A largely helical surface that mixes exposed nonpolar side chains with aspartates poses a double problem: a binder must cover the greasy patches while giving nearby charges a partner or access to water. Here that surface belonged to a DUF2019 domain-containing protein from Afipia carboxidovorans, and the binder was a nanobody.

Target sequence: MNALQNMTVEELVQLFSEITAKQGDALRHYKIQQYKKLFAQMMGVANELKSRPGDQRRALMVLYEHPLPKVRLMAAHMTLALAYPAARAVIQNIVDKKEWPFAGDAGMTLDNLDSGFYKPT

Starting nanobody: QVQLVESGGGLVQAGGSLRLSCTASGRIFSGWVMAWFRQAPGKERDRVSAIIWMGGLTWYHDSVKGRFTISRDNAKNTVYLQMNSLKPEDTAVYYCAAARGGGRYRAEEYDYWGQGTQVTVSS

This is the structural model for those sequences.
Amino acid sequence: MNALQNMTVEELVQLFSEITAKQGDALRHYKIQQYKKLFAQMMGVANELKSRPGDQRRALMVLYEHPLPKVRLMAAHMTLALAYPAARAVIQNIVDKKEWPFAGDAGMTLDNLDSGFYKPT
Amino acid sequence: QVQLVESGGGLVQAGGSLRLSCTASGRIFSGWVMAWFRQAPGKERDRVSAIIWMGGLTWYHDSVKGRFTISRDNAKNTVYLQMNSLKPEDTAVYYCAAARGGGRYRAEEYDYWGQGTQVTVSS
Repeated sequence: MNALQNMTVEELVQLFSEITAKQGDALRHYKIQQYKKLFAQMMGVANELKSRPGDQRRALMVLYEHPLPKVRLMAAHMTLALAYPAARAVIQNIVDKKEWPFAGDAGMTLDNLDSGFYKPT
Repeated sequence: QVQLVESGGGLVQAGGSLRLSCTASGRIFSGWVMAWFRQAPGKERDRVSAIIWMGGLTWYHDSVKGRFTISRDNAKNTVYLQMNSLKPEDTAVYYCAAARGGGRYRAEEYDYWGQGTQVTVSS
């Protein structure tokens, strides 16, 4: 058993926010290996939430109002399949506010959603 | 300030391949959108492909999907467009562009532009 299985949904949401905040810092400072490690950790948390009854990734929606744009962006990514209009609006807001350095990623996500290349699951 | 210089254009027969390069003088920052646009005579500049600098996300216009590949080499400050299975409809001036604030489809969203390189595809 990994340690994530012992955590509550609320603890997993908090951990997700901490990991994605660190991702934002790593990208701003060009720490590519640290970013890759944090990305794997983020996916581990998201997959644990997904595996729980009812797909508990929905709990990440509380992060849509987080002050850090990387946290909002990644929470929206993980919930696009569950709450598309709300998750898409979060991504669109990052684009509209031009929140560097994530506005490019947000815009590209919307481009790929519109084309059908990105199919959230 | 960034200057963008394209190279690799030319004349090629339909079905052929070309590789375009766009080299930046100056620093490209993480999260910028680097894009290739093209403009045929009498038409608007259309975005062909895009890539996030220091990121993994890419985008392709439907008319080039499966035939064109955008890539980057961070150490050389260079973005590439590999163009395979070229068609006469691909004939255009190709422009490299960069957007600091998250550019999408519209040319007006891009802050820096190269002077362009001609691609001509004969039948």

Numbering runs sequentially along each chain, without an antibody scheme. All structures and outcomes below were computed, and remain plausible predictions untested by experiment.

## Variant 1: CDR1 and CDR3

Ser30Gly + Tyr105Trp altered two binder loops. Ser30 had hydrogen-bonded through backbone to target Tyr30 and Trp100, while Tyr105 lay against target Asp111. The variant came out behind the starting design in the prediction. Both new residues only grazed the target, and those hydrogen bonds disappeared, so either mutation could have been responsible.

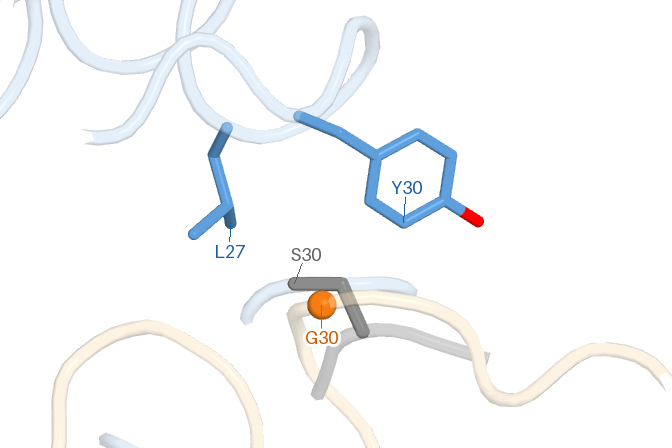
Ser30Gly, with the old side chain gray, the new residue orange, and target Leu27 and Tyr30 blue. In every panel, a dashed line is a polar contact in that particular model; the text follows the consensus of the predictions, so the two can differ.

## Variant 2: Neighbors in CDR3

Arg104His + Tyr105Lys replaced the same tyrosine and an arginine that rested on target Gly107 and Leu110 and formed salt bridges with Asp111 and Asp114. The prediction put this pair far behind, with no reliable placement on the target. Histidine, shorter and mostly neutral, probably could not sustain the bridges, although the lysine may have contributed.

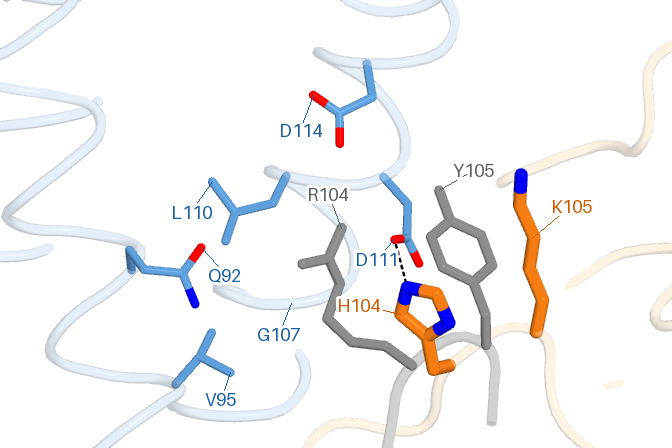
Arg104His + Tyr105Lys near target Leu110, Asp111 and Asp114.

## Variant 3: Leucine at 30

Ser30Leu enlarged the small polar residue lying against target Tyr30. It came out ahead in the prediction and became the current lead. Leucine kept the backbone hydrogen bond to target Trp100 and nestled among Leu27, Arg28, Trp100 and Pro101. Burying this largely nonpolar patch likely explained the gain.

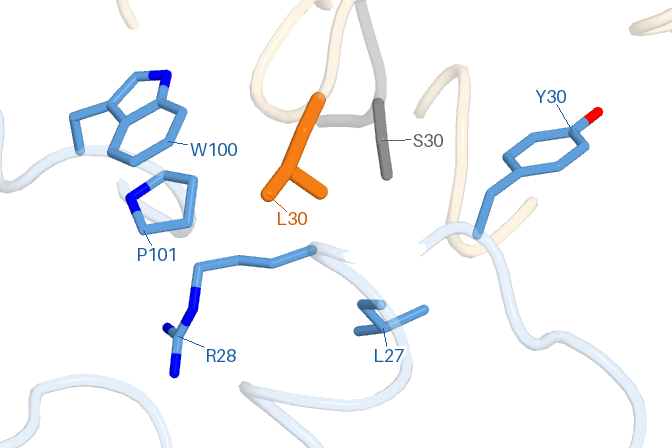
Ser30Leu among target Leu27, Arg28, Tyr30, Trp100 and Pro101.

## Variant 4: Branching and charge

Leu30Ile + Trp59Arg reshaped that leucine and replaced a tryptophan covering target Met108 and Asp111. The variant fell far behind the current lead, and its modelled position was uncertain. Trading a broad ring for a charge beside methionine was a plausible cause, but was not tested alone.

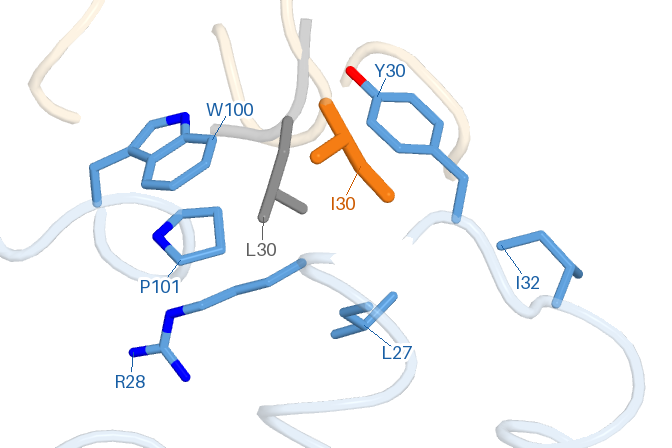
Leu30Ile near target Leu27, Tyr30, Trp100 and Pro101.

## Variant 5: Three aromatic rings

In Ala50Tyr + Ile51Phe + Arg104Tyr, the alanine and isoleucine had only brushed target Met108, whereas the arginine paired with target Asp111. This combination landed far behind in the prediction. No dependable complex emerged, leaving lost charge pairing and crowding in CDR2 as possible explanations.

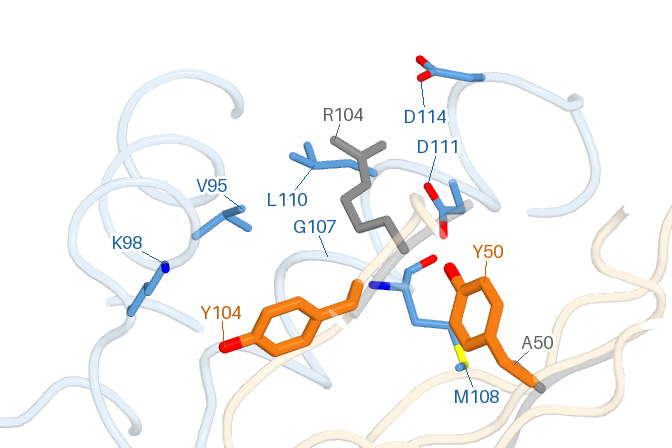
Arg104Tyr and Ala50Tyr laid onto the earlier design's pose, near target Met108, Asp111 and Asp114.

## Variant 6: Tryptophan at 105

Tyr105Trp, now alone, replaced a tyrosine that in the current lead both touched and hydrogen-bonded to target Asp111. The prediction placed it far behind. Tryptophan scarcely met the aspartate, suggesting that the larger ring fitted poorly and offered nothing in exchange for the lost bond.

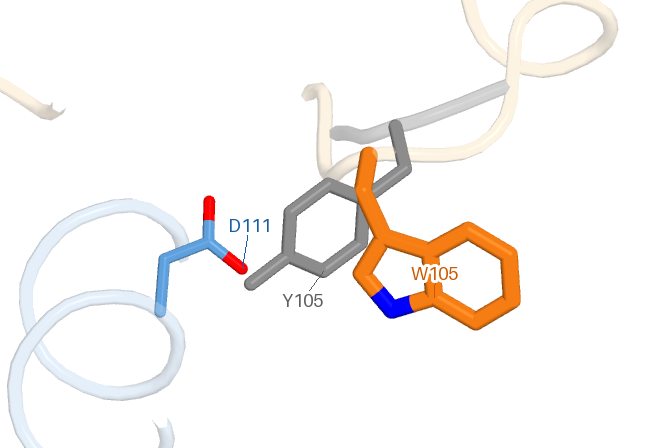
Tyr105Trp beside target Asp111.

## Variant 7: All three loops

Leu30Asp + Leu57Met + Arg104Lys changed residues that contacted the target's Trp100 patch, Met108 and Asp111, respectively. It came out far behind, without a trustworthy predicted arrangement. Aspartate would be costly to bury in a nonpolar patch, and lysine lacks arginine's forked hydrogen-bonding group, but the effects could not be separated.

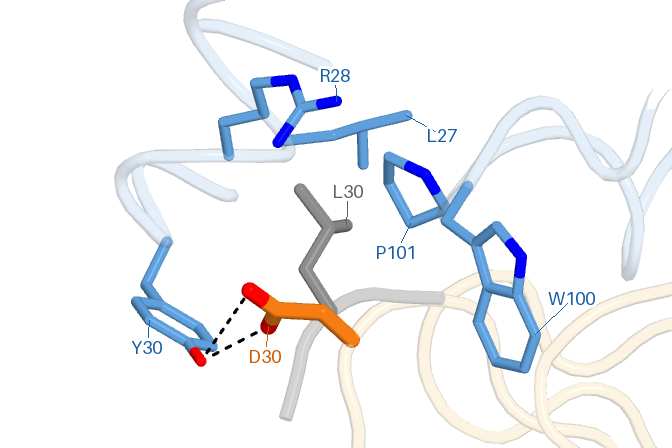
Leu30Asp near target Leu27, Arg28, Trp100 and Pro101.

## Variant 8: Positions 31 and 104

Gly31Arg + Arg104Val replaced a glycine at the fringe of target Trp100 and Pro101, and the arginine bridging to target Asp111. The variant trailed far behind in the prediction and could not be placed reliably. Every variant lacking Arg104 fared this way, which implicated that residue, although other mutations always accompanied its loss.

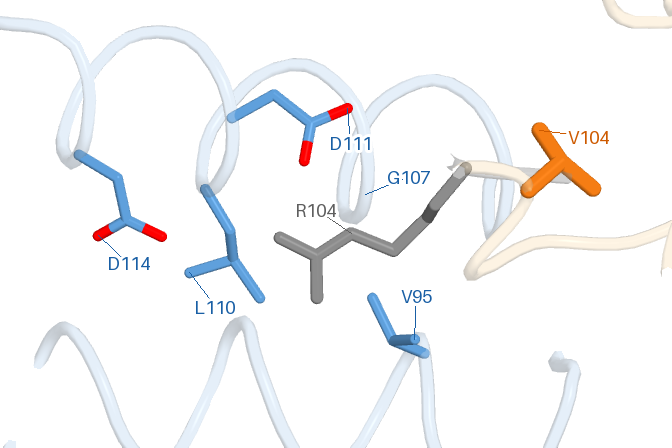
Arg104Val laid onto the earlier design's pose, near target Leu110, Asp111 and Asp114.

## Variant 9: Exchanging leucine and tyrosine

Leu57Tyr + Tyr105Leu altered the leucine on target Met108 and the tyrosine bonded to target Asp111. The pair came out ahead in the prediction, joining Leu30 in the current lead. Tyr57 spanned target Met108 and Thr109, while Leu105 stayed against Asp111 without a hydrogen bond. Binder Trp59 also reached target Asn112. Broader packing may have outweighed both the lost bond and a new approach of binder Arg104 to the like-charged target Arg88.

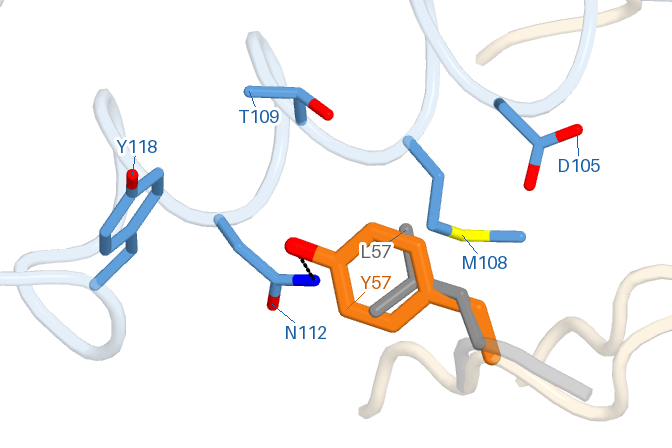
Leu57Tyr near target Asp105, Met108, Thr109 and Asn112.

## Variant 10: Along CDR2

Met54Phe + Tyr57Thr + Trp59Thr replaced a methionine touching target Tyr30 and Ile32, and two rings covering the helix around target Met108. In the prediction it finished far behind, with no well-defined binding geometry. Two small threonines probably could not cover what the rings had, though phenylalanine's part was unknown.

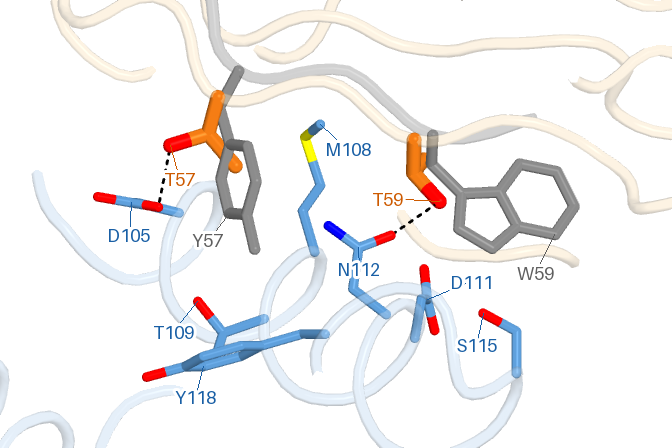
Tyr57Thr and Trp59Thr near target Met108, Thr109, Asp111 and Asn112.

## Variant 11: Positions 30 and 52

Leu30Ser + Ile52Leu changed the leucine on target Arg28, Trp100 and Pro101, and an isoleucine on target Gly104, Asp105 and Met108. The computed result lay far behind the current lead. Leu52 kept the isoleucine's partners, whereas Ser30 hydrogen-bonded to the backbone of target Leu27 but left Trp100 and Pro101. Serine was therefore the likelier cause.

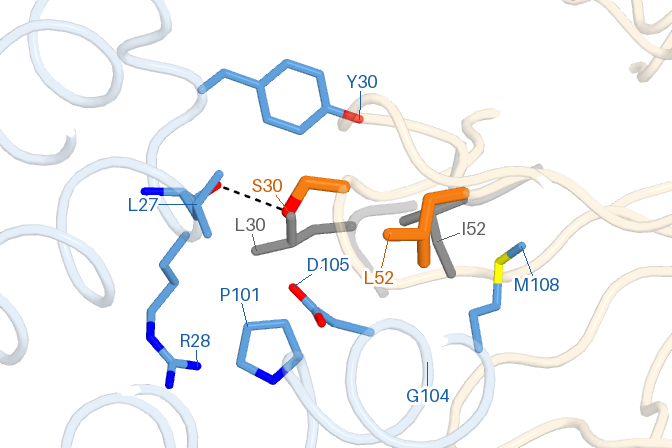
Leu30Ser + Ile52Leu near target Leu27, Tyr30, Asp105 and Met108.

## Variant 12: Positions 29, 57 and 102

In Phe29Met + Tyr57Arg + Gly102Asn, the tyrosine had covered target Met108 and Thr109; the phenylalanine merely skimmed target Tyr30, and the glycine Ala103 and Gly104. The variant came out far behind in the prediction. Arg57 gained a salt bridge to target Asp105 and hydrogen bonds to His77 and Thr109, but binder Leu30 lost its backbone bonds to target Tyr30 and Trp100. The new polar contacts apparently could not compensate.

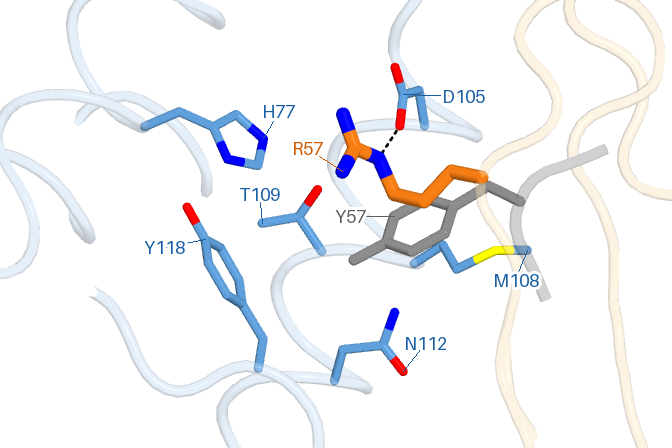
Tyr57Arg near target His77, Asp105, Met108 and Thr109.

## Variant 13: Serine at 30

Leu30Ser by itself removed the leucine from the target's Trp100 patch. That sufficed to put the variant far behind in the prediction. Serine again bonded to the backbone of target Leu27 and gave up Trp100 and Pro101, supporting the inference that nonpolar coverage mattered more here.

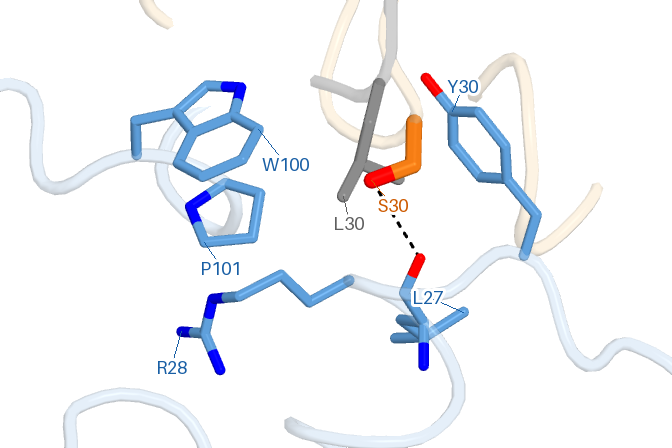
Leu30Ser near target Leu27, Tyr30, Trp100 and Pro101.

## Variant 14: Threonine at 102

Gly102Thr added a branched side chain where the binder had lightly touched target Ala103 and Gly104. The prediction left it far behind. Threonine met target Val95, but binder Leu30 lost its backbone hydrogen bonds and its hold on target Trp100. As with asparagine here, added bulk may have shifted the nanobody and loosened CDR1.

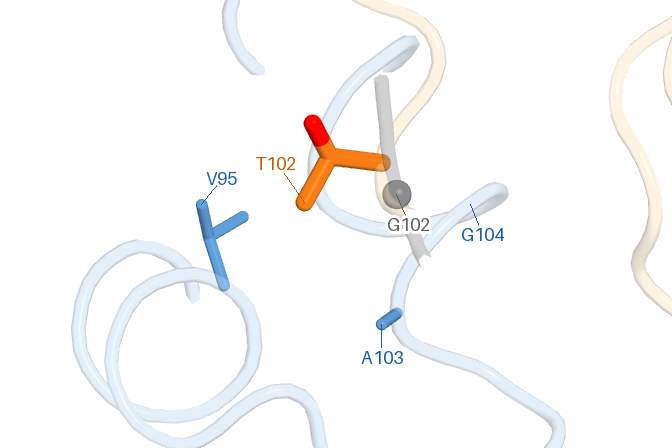
Gly102Thr near target Val95, Ala103 and Gly104.

## Variant 15: Two isomers and a proline

Leu30Ile + Ile52Leu + Gly55Pro changed the leucine on target Trp100, the isoleucine on target Gly104, Asp105 and Met108, and a glycine without a steady partner. This variant came out ahead in the prediction and became the current lead.

Ile30 fitted against target Leu27, Tyr30, Trp100 and Pro101 with the backbone bonds intact. Pro55 met target Leu27 and Tyr35, and binder Tyr57 hydrogen-bonded to that tyrosine, while Leu52 and Tyr57 drew away from target Met108. Proline may have added packing and stiffened CDR2, but no single mutation could be credited.

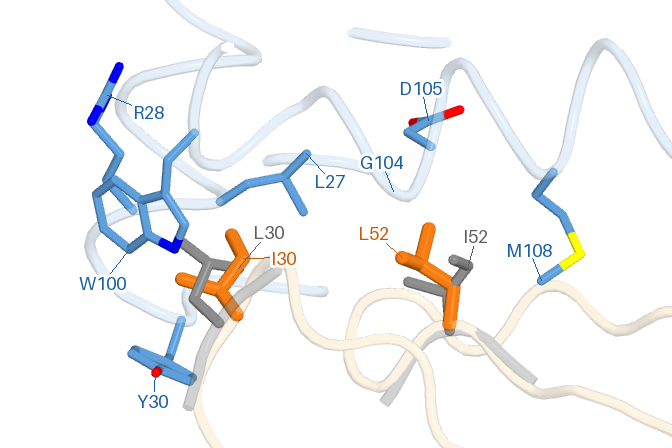
Leu30Ile and Ile52Leu near target Leu27, Tyr30, Trp100, Gly104 and Asp105.

## Variant 16: Arginine at 52

Leu52Arg put a charge where leucine had rested on target Gly104 and Asp105. It ended far behind in the prediction. Arginine formed a salt bridge with that aspartate, yet binder Ile30 lost target Trp100 and Pro101. Accommodating the longer side chain probably displaced CDR1.

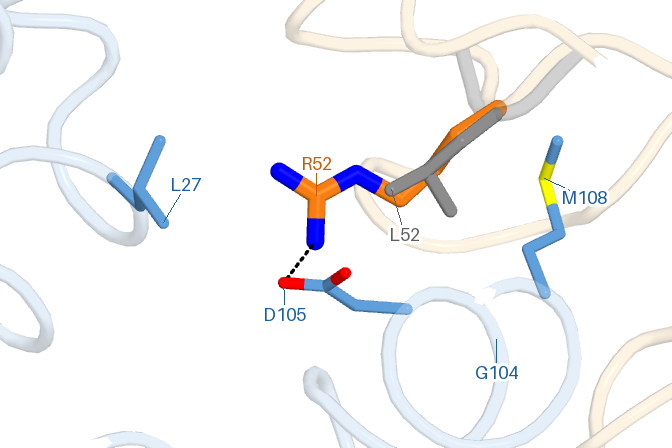
Leu52Arg near target Gly104, Asp105 and Met108.

## The resulting design

Variant 15 was the best overall, far ahead of the start in the prediction and with a confidently modelled interface. It carried Ser30Ile + Ile52Leu + Gly55Pro + Leu57Tyr + Tyr105Leu.

Final nanobody: QVQLVESGGGLVQAGGSLRLSCTASGRIFIGWVMAWFRQAPGKERDRVSAILWMPGYTWYHDSVKGRFTISRDNAKNTVYLQMNSLKPEDTAVYYCAAARGGGRLRAEEYDYWGQGTQVTVSS

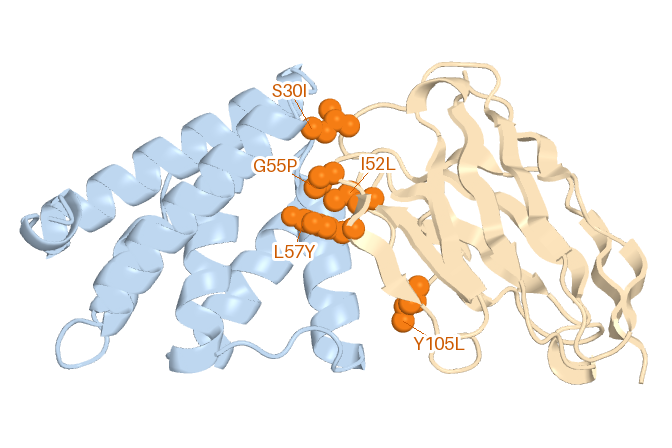
The final complex, with the target pale blue, the binder pale orange and side chains differing from the start as orange spheres.

## What the site favored

The predictions favored leucine or isoleucine at binder position 30, covering target Trp100 and Pro101 with backbone hydrogen bonds preserved. They also favored retaining binder Arg104 against target Asp111 and Asp114; framework Arg47, never varied, shared Asp111. In CDR2, the preferred combination was an aliphatic residue at 52, proline at 55, tyrosine at 57 and tryptophan at 59, though this rested mostly on grouped mutations.

They disfavored small or polar residues at binder position 30, added bulk at 102, tryptophan at 105 and arginine in CDR2. New salt bridges to target Asp105 brought no predicted advantage when the contacts at binder position 30 weakened alongside them.